# Side-chain changes in a minibinder against a NIPSNAP domain-containing protein

The starting design is a 74-residue helical minibinder that rests its first two helices against a mostly helical surface of its target, a NIPSNAP domain-containing protein from Bacillales.

Target sequence: MLYELRIYDVHSGKMKAIQDRFKDHVIPLFMNHGMKVLRFWEDADEANNRLYYLVEHADMQTRNLNYDRFRNDPEWIEVKRISELEGPIVYKQESVFLKNTDFFDNI

Starting design: SMSPDEREYARLMMARAERFLNKEAAGPPPPAGVGLYALIRARIARNIQAMMERFDDFDAEERAAIERLRRGLQ

This is the structural model for those sequences.
Amino acid sequence: MLYELRIYDVHSGKMKAIQDRFKDHVIPLFMNHGMKVLRFWEDADEANNRLYYLVEHADMQTRNLNYDRFRNDPEWIEVKRISELEGPIVYKQESVFLKNTDFFDNI
Amino acid sequence: SMSPDEREYARLMMARAERFLNKEAAGPPPPAGVGLYALIRARIARNIQAMMERFDDFDAEERAAIERLRRGLQ
């Protein structure tokens, strides 16, 4: 099992907009493309204005295929376009790829 | 038979369909959203049709929900 921690640096005033976009559109779209989101967090220091979320994948090859399909999905392209008519929501994205350790009862 | 992940996916898609039909009943989409509305409606219809193709794999409560959603999309 491969895990991807995705980190969004969100533009000032856009935290509600990004969370609404996930709730209403992106979580269903991810599931449609085989990408299971396990959890979301905001940075506990609100001055950082960051959103974190954890995605479960079978392996790196499956992740790349599924994410590529999602990225090219006409529904996602239109959702992104409409949601960003007043400017971009996210200004930086990072991914950290993780595997379970054996010593603890993980997710 | 249906795997746990396939069943969870089906339940998520049924919940999405329910929310969509509730919004549709409340009124038409704004003009700027008509294209997206059509894309979402088409995807939901395809997801429900895929569930109809595996109808017997669902339990009785799920089958009733799938039929209700299919009817609402007609």
């Amino acid at each position: 099992m491969l895990y991807e921690l995705r980190i969004y640096d969100v533009h000032s005033g856009k935290m509600k907009a990004i969370q609404d976009r996930f709730k209403d559109h992106v979580i269903p779209l991810f599931m449609n493309h085989g990408m299971k989101v396990l959890r979301f967090w905001e940075d506990a220091d609100e001055a950082n204005n960051r959103l974190y979320y954890l995605v479960e994948h079978a392996d790196m090859q499956t992740r790349n295929l599924n994410y590529d399909r999602f990225r090219n999905d006409p529904e996602w392209i239109e959702v992104k376009r409409i949601s960003e008519l007043e400017g971009p929501i996210v200004y930086k994205q990072e991914s950290v790829f993780l595997k379970n350790t054996d010593f603890f009862d993980n997710i | 038979s249906m795997s746990p992940d396939e069943r969870e996916y089906a339940r998520l898609m049924m919940a999405r369909a329910e929310r969509f039909l509730n919004k549709e009943a409340a009124g038409p989409p704004p003009p700027a959203g008509v294209g997206l509305y059509a894309l979402i409606r088409a995807r939901i219809a395809r997801n429900i049709q895929a569930m109809m193709e595996r109808f017997d794999d669902f339990d009785a409560e799920e089958r009733a929900a799938i039929e209700r959603l299919r009817r609402g999309l007609q």

On binder helix 1, Tyr9, Leu12, Met13 and Arg16 cover the target's Pro28, Met31 and Asn32, while Glu8 pairs with target Lys36. On helix 2, Leu36 lies against target Glu78, Val79 and Ile82, Leu39 against target Pro74, and Ile40 against target Glu75. The binder's Arg16 and Arg43 both form salt bridges with that glutamate, and Arg43 also reaches target Asp73.

All structures and binding outcomes here are computed predictions, not measurements. Each mutant is made from, and compared with, the best design so far, called the incumbent.

## I40L

Carrying I40L, the binder probably binds about as well as the incumbent. Leucine keeps the contact with target Glu75 and adds His25, while the binder's Arg19 and Lys23 meet the target's Lys23 and Asp24, respectively. The added contacts bring no clear advantage, and Ile40 stays.

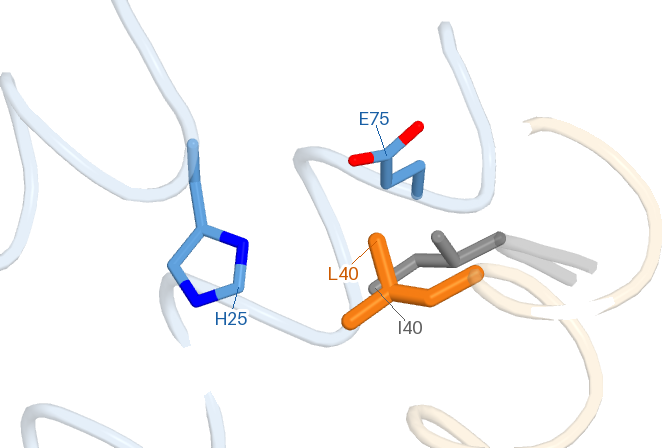
I40L near target His25 and Glu75, with the old side chain gray, the new one orange and target residues blue. These views use one predicted model apiece and draw its polar contacts as dashes; the text counts only contacts that most of the models share.

## A32I and R43Q

The A32I and R43Q mutant shows a predicted loss of affinity. Binder Ala32 only grazes target Ile82, whereas Arg43 makes salt bridges that neutral glutamine cannot. Lost charge is a plausible cause, but the mutant has no reliable modelled placement and the two effects cannot be separated.

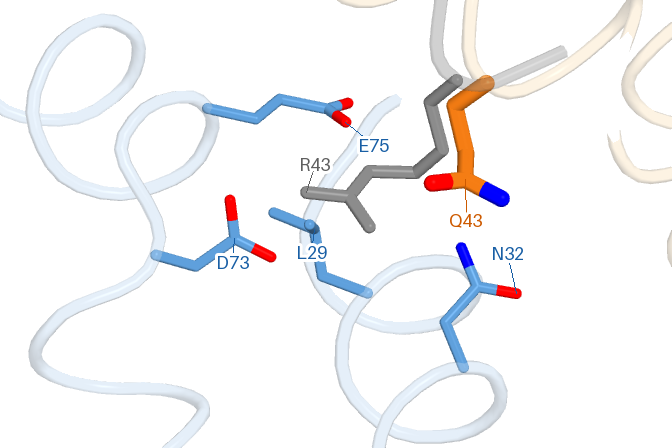
R43Q with target Leu29, Asn32, Asp73 and Glu75.

## L36F

Assessed against the target, the L36F mutant is expected to bind less strongly than the incumbent. A rigid ring may fit target Glu78, Val79 and Ile82 less well than leucine does, although the new pose is too uncertain to show this.

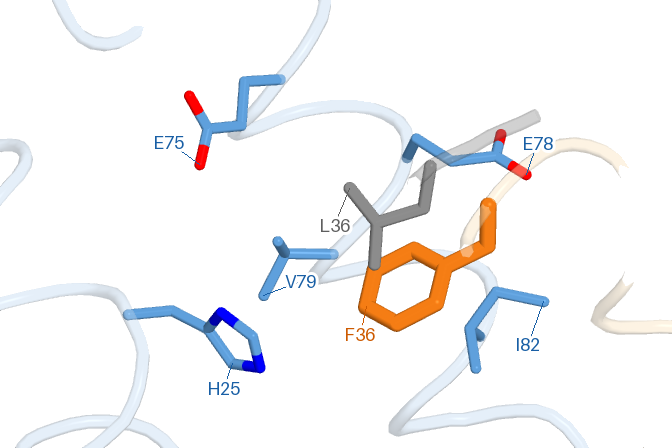
L36F with target Glu78, Val79 and Ile82.

## L36E

Applied to this binder, L36E is predicted to be highly detrimental to binding. No trustworthy pose emerges, but chemistry suggests a reason: glutamate would put a negative charge beside target Glu78 and against nonpolar Val79 and Ile82. The starting design remains the incumbent.

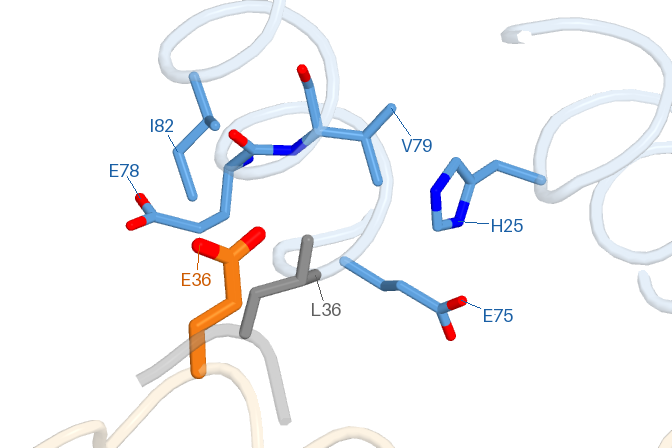
L36E laid onto the earlier design's pose, near target Glu78, Val79 and Ile82.

## R16Y

With R16Y, the design is predicted to be a far stronger binder, and it becomes the incumbent. Tyrosine gives up the salt bridge to target Glu75 but stays against Pro28, and aromatic rings often pack well on proline.

Nearby, binder Leu39 reaches target Glu75, and binder Arg43 and Asn47 engage target Asn32. The binder loses the hydrogen bond from Tyr9 to that asparagine and the salt bridge from Arg43 to target Asp73. The gain may reflect both the ring and this resettling.

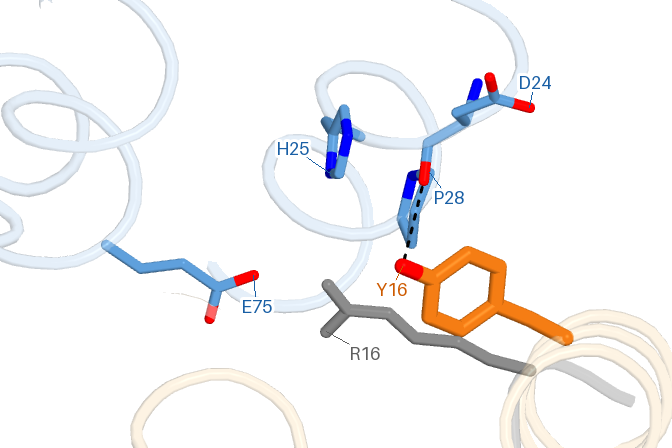
R16Y with target Asp24, His25, Pro28 and Glu75.

## Y9N and R43I

Combining Y9N and R43I gives a large predicted loss of affinity. In the incumbent, Tyr9 only brushes target Met31, while Arg43 lies against target Asn32 and pairs with Glu75. Suspicion falls on losing the arginine, but this mutant cannot be placed with confidence and isolates neither change.

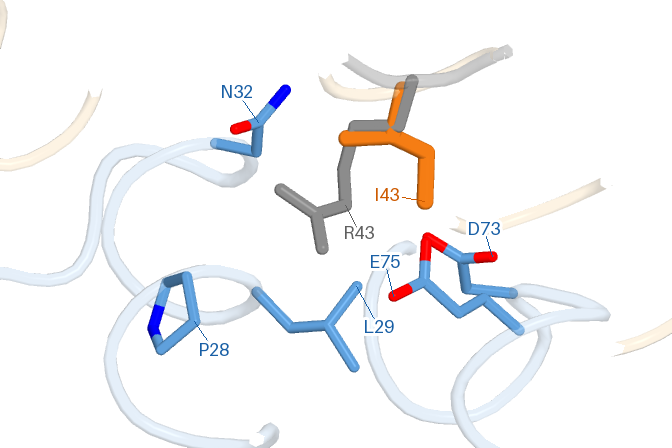
R43I laid onto the earlier design's pose, near target Asn32, Asp73 and Glu75.

## R43G

The R43G mutant is computed to bind the target far less strongly than the incumbent. Its pose is unresolved, but glycine can supply neither arginine's packing nor its salt bridge to target Glu75, and it may also loosen helix 2. The binder keeps Arg43.

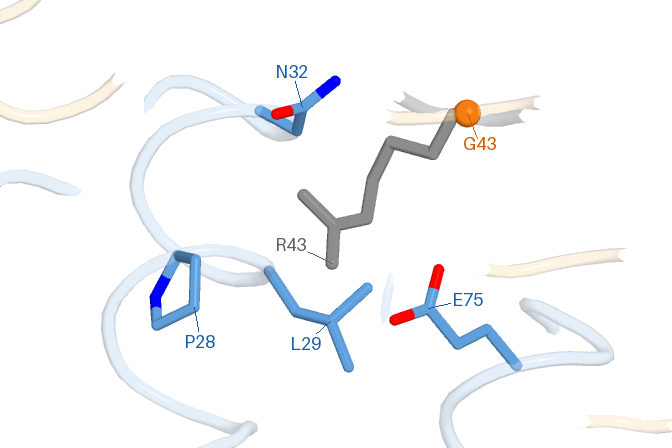
R43G laid onto the earlier design's pose, near target Asn32 and Glu75.

## M13L and I40N

Together, M13L and I40N are predicted to harm binding greatly. Binder Leu13 preserves methionine's contacts with target Pro28 and Met31. Binder Asn40 leaves target Glu75 for His25 and a hydrogen bond to the Asp24 backbone, and its neighbours Leu36, Leu39 and Arg43 each lose some packing. The polar residue may draw helix 2 out of position, though M13L could contribute.

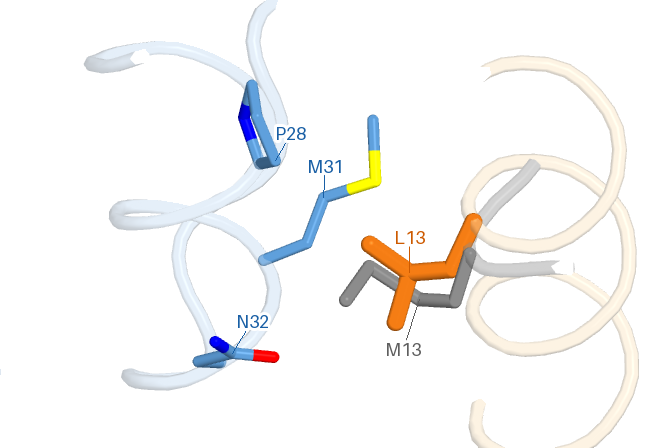
M13L with target Pro28, Met31 and Asn32.

## L36Y

Carrying L36Y, the design is expected to be a weaker binder than the incumbent. Tyrosine retains leucine's partners and adds target His25, but binder Arg43 loses its packing against target Glu75. As with phenylalanine, the ring may be too bulky here.

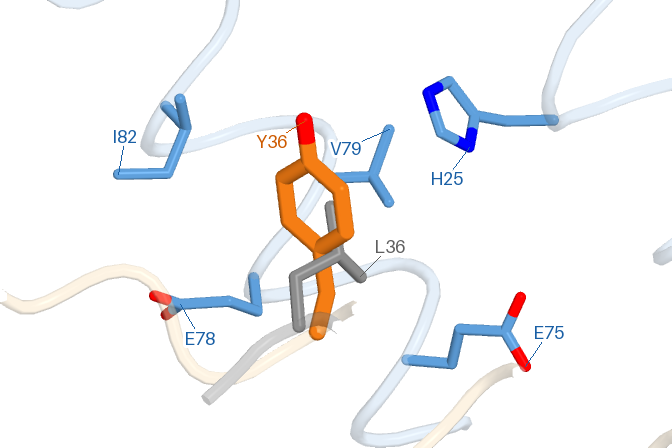
L36Y with target His25, Glu78, Val79 and Ile82.

## Y9N

Y9N alone gives a predicted gain in affinity and joins R16Y in the incumbent. Both side chains only skim target Met31, so the contacts do not explain the gain. The result does point to R43I as the damaging change in the earlier pair.

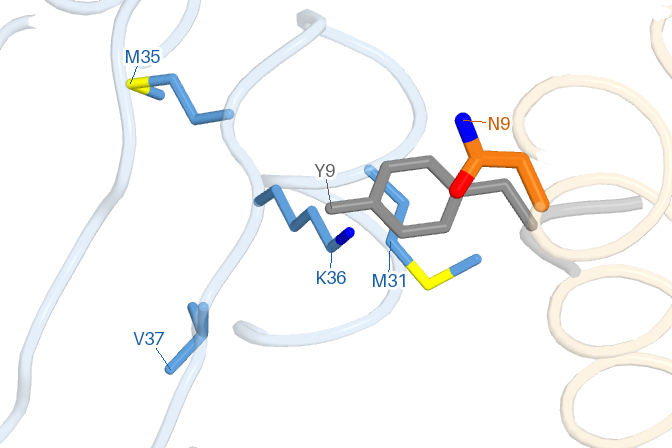
Y9N with target Met31, Met35, Lys36 and Val37.

## L69I

The L69I mutant is modelled to bind about as strongly as the incumbent. This position is on binder helix 3, where neither residue keeps in touch with the target. Leucine stays.

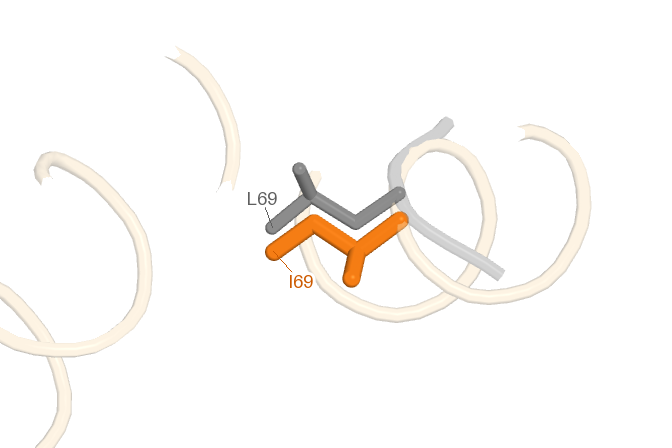
L69I, with no target residue close enough to be drawn.

## N9Q

Applied to the incumbent, N9Q is predicted to be roughly neutral for binding. The longer amide makes the same glancing contact with target Met31, and the binder keeps Asn9.

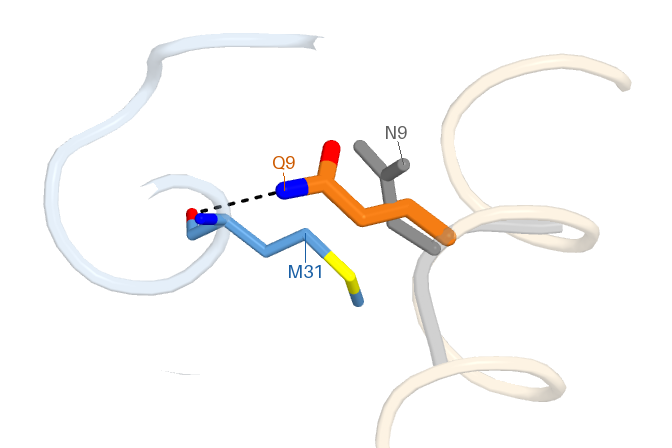
N9Q with target Met31.

## A32L and L39Y

With A32L and L39Y, the design is predicted to be a far weaker binder. Of alanine's faint contacts with target Glu78, Arg81, Ile82 and Leu85, leucine retains only Ile82. Binder Tyr39 spreads beyond target Glu75 onto Pro74 and Glu78. Either larger side chain could disturb the seating of helix 2.

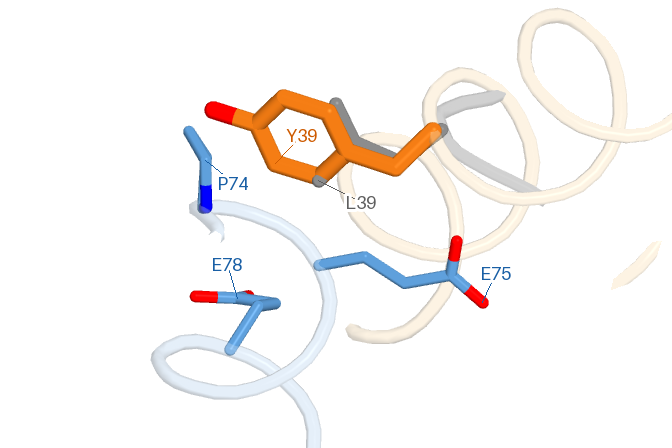
L39Y with target Pro74, Glu75 and Glu78.

## A32E and G33S

The A32E and G33S mutant shows a predicted gain in affinity, and both changes are carried forward. Each position keeps its light contacts around target Ile82, leaving the gain unexplained. Glutamate might attract target Arg81, or serine might steady the helix, but neither change is tested alone.

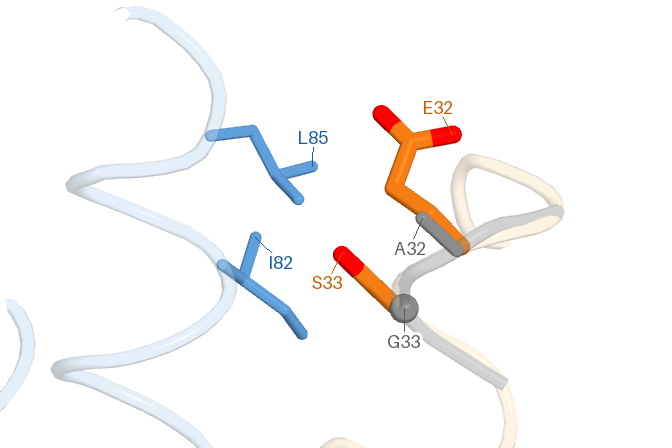
A32E and G33S with target Ile82 and Leu85.

## I40T and R43M

The mutant with I40T and R43M is expected to bind far less strongly than the incumbent. Binder Thr40 leaves target Glu75 to hydrogen-bond with His25. Binder Met43 lies against target Pro28, Leu29, Asn32 and Glu75 but cannot form a salt bridge. As in the mutant containing I40N, binder Leu36 trades target Glu78 for His25, so both displacement and lost charge may matter.

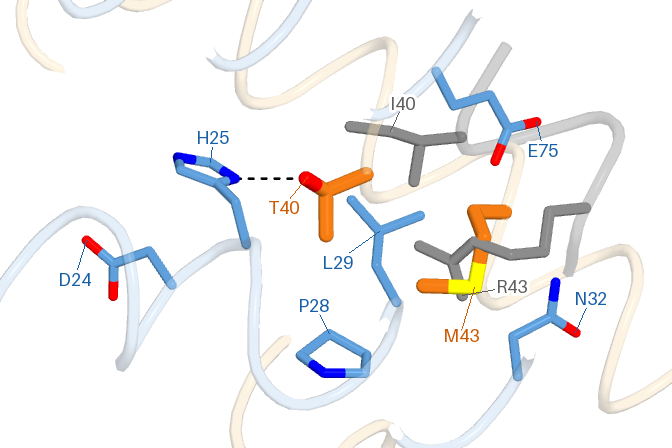
I40T and R43M with target His25, Pro28, Leu29, Asn32 and Glu75.

## L39F

L39F is predicted to be detrimental to binding. Leucine rests on target Glu75, while phenylalanine, like tyrosine before it, also covers Pro74 and Glu78. Wider contact evidently need not mean better fit, and the site may simply suit the smaller side chain.

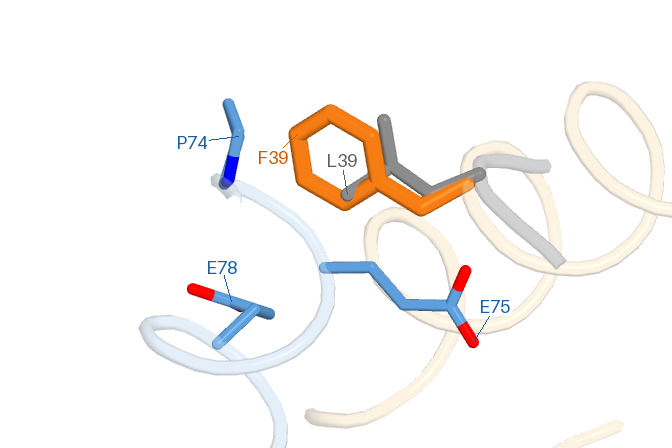
L39F with target Pro74, Glu75 and Glu78.

## L12F and L36Y

Carrying L12F and L36Y, the design is computed to be a far weaker binder. Rings replace the leucines facing target Met31 and the patch around target Val79, and no dependable pose results. L36Y is already unfavorable in an earlier incumbent; L12F may add to the cost but is not isolated.

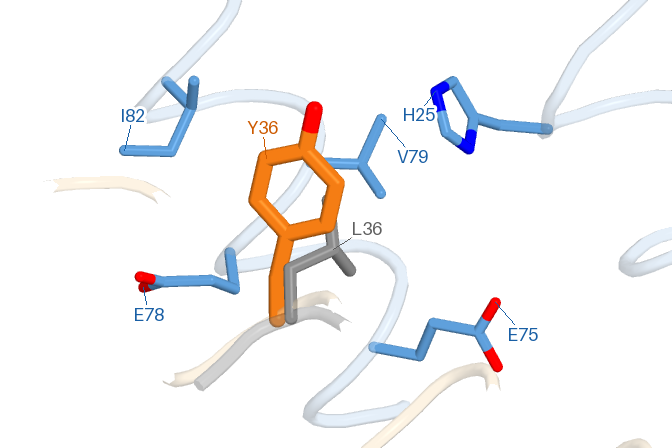
L36Y with target His25, Glu78, Val79 and Ile82.

## The resulting design and what the target wants

The best design of the series carries Y9N, R16Y, A32E and G33S. It has a confidently modelled interface and is predicted to bind far better than the start.

Final design: SMSPDERENARLMMAYAERFLNKEAAGPPPPESVGLYALIRARIARNIQAMMERFDDFDAEERAAIERLRRGLQ

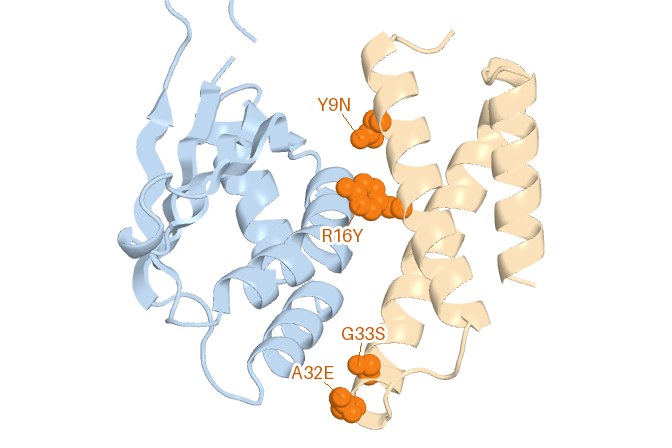
The whole final complex, with the target pale blue, the binder pale orange and the side chains that differ from the start as orange spheres.

On binder helix 1, the predictions favor tyrosine at position 16, against target Ile27, Pro28 and Met31, with the binder's nonpolar Leu12 and Met13 also covering that methionine. On helix 2, they favor leucine at 36 and 39, isoleucine or leucine at 40, and arginine at 43 to pair with target Glu75. Binder Arg19 adds polar links to target Lys23 and Asp24, as binder Asn47 does to target Asn32, though neither is varied. At the binder's margins, the predictions prefer an amide to tyrosine at 9, and favor Glu32 and Ser33 as a pair.

They disfavor aromatic rings at binder positions 36 and 39, negative charge at 36, and loss of Arg43. Polar residues at 40 also look unfavorable, although that evidence comes only from paired changes.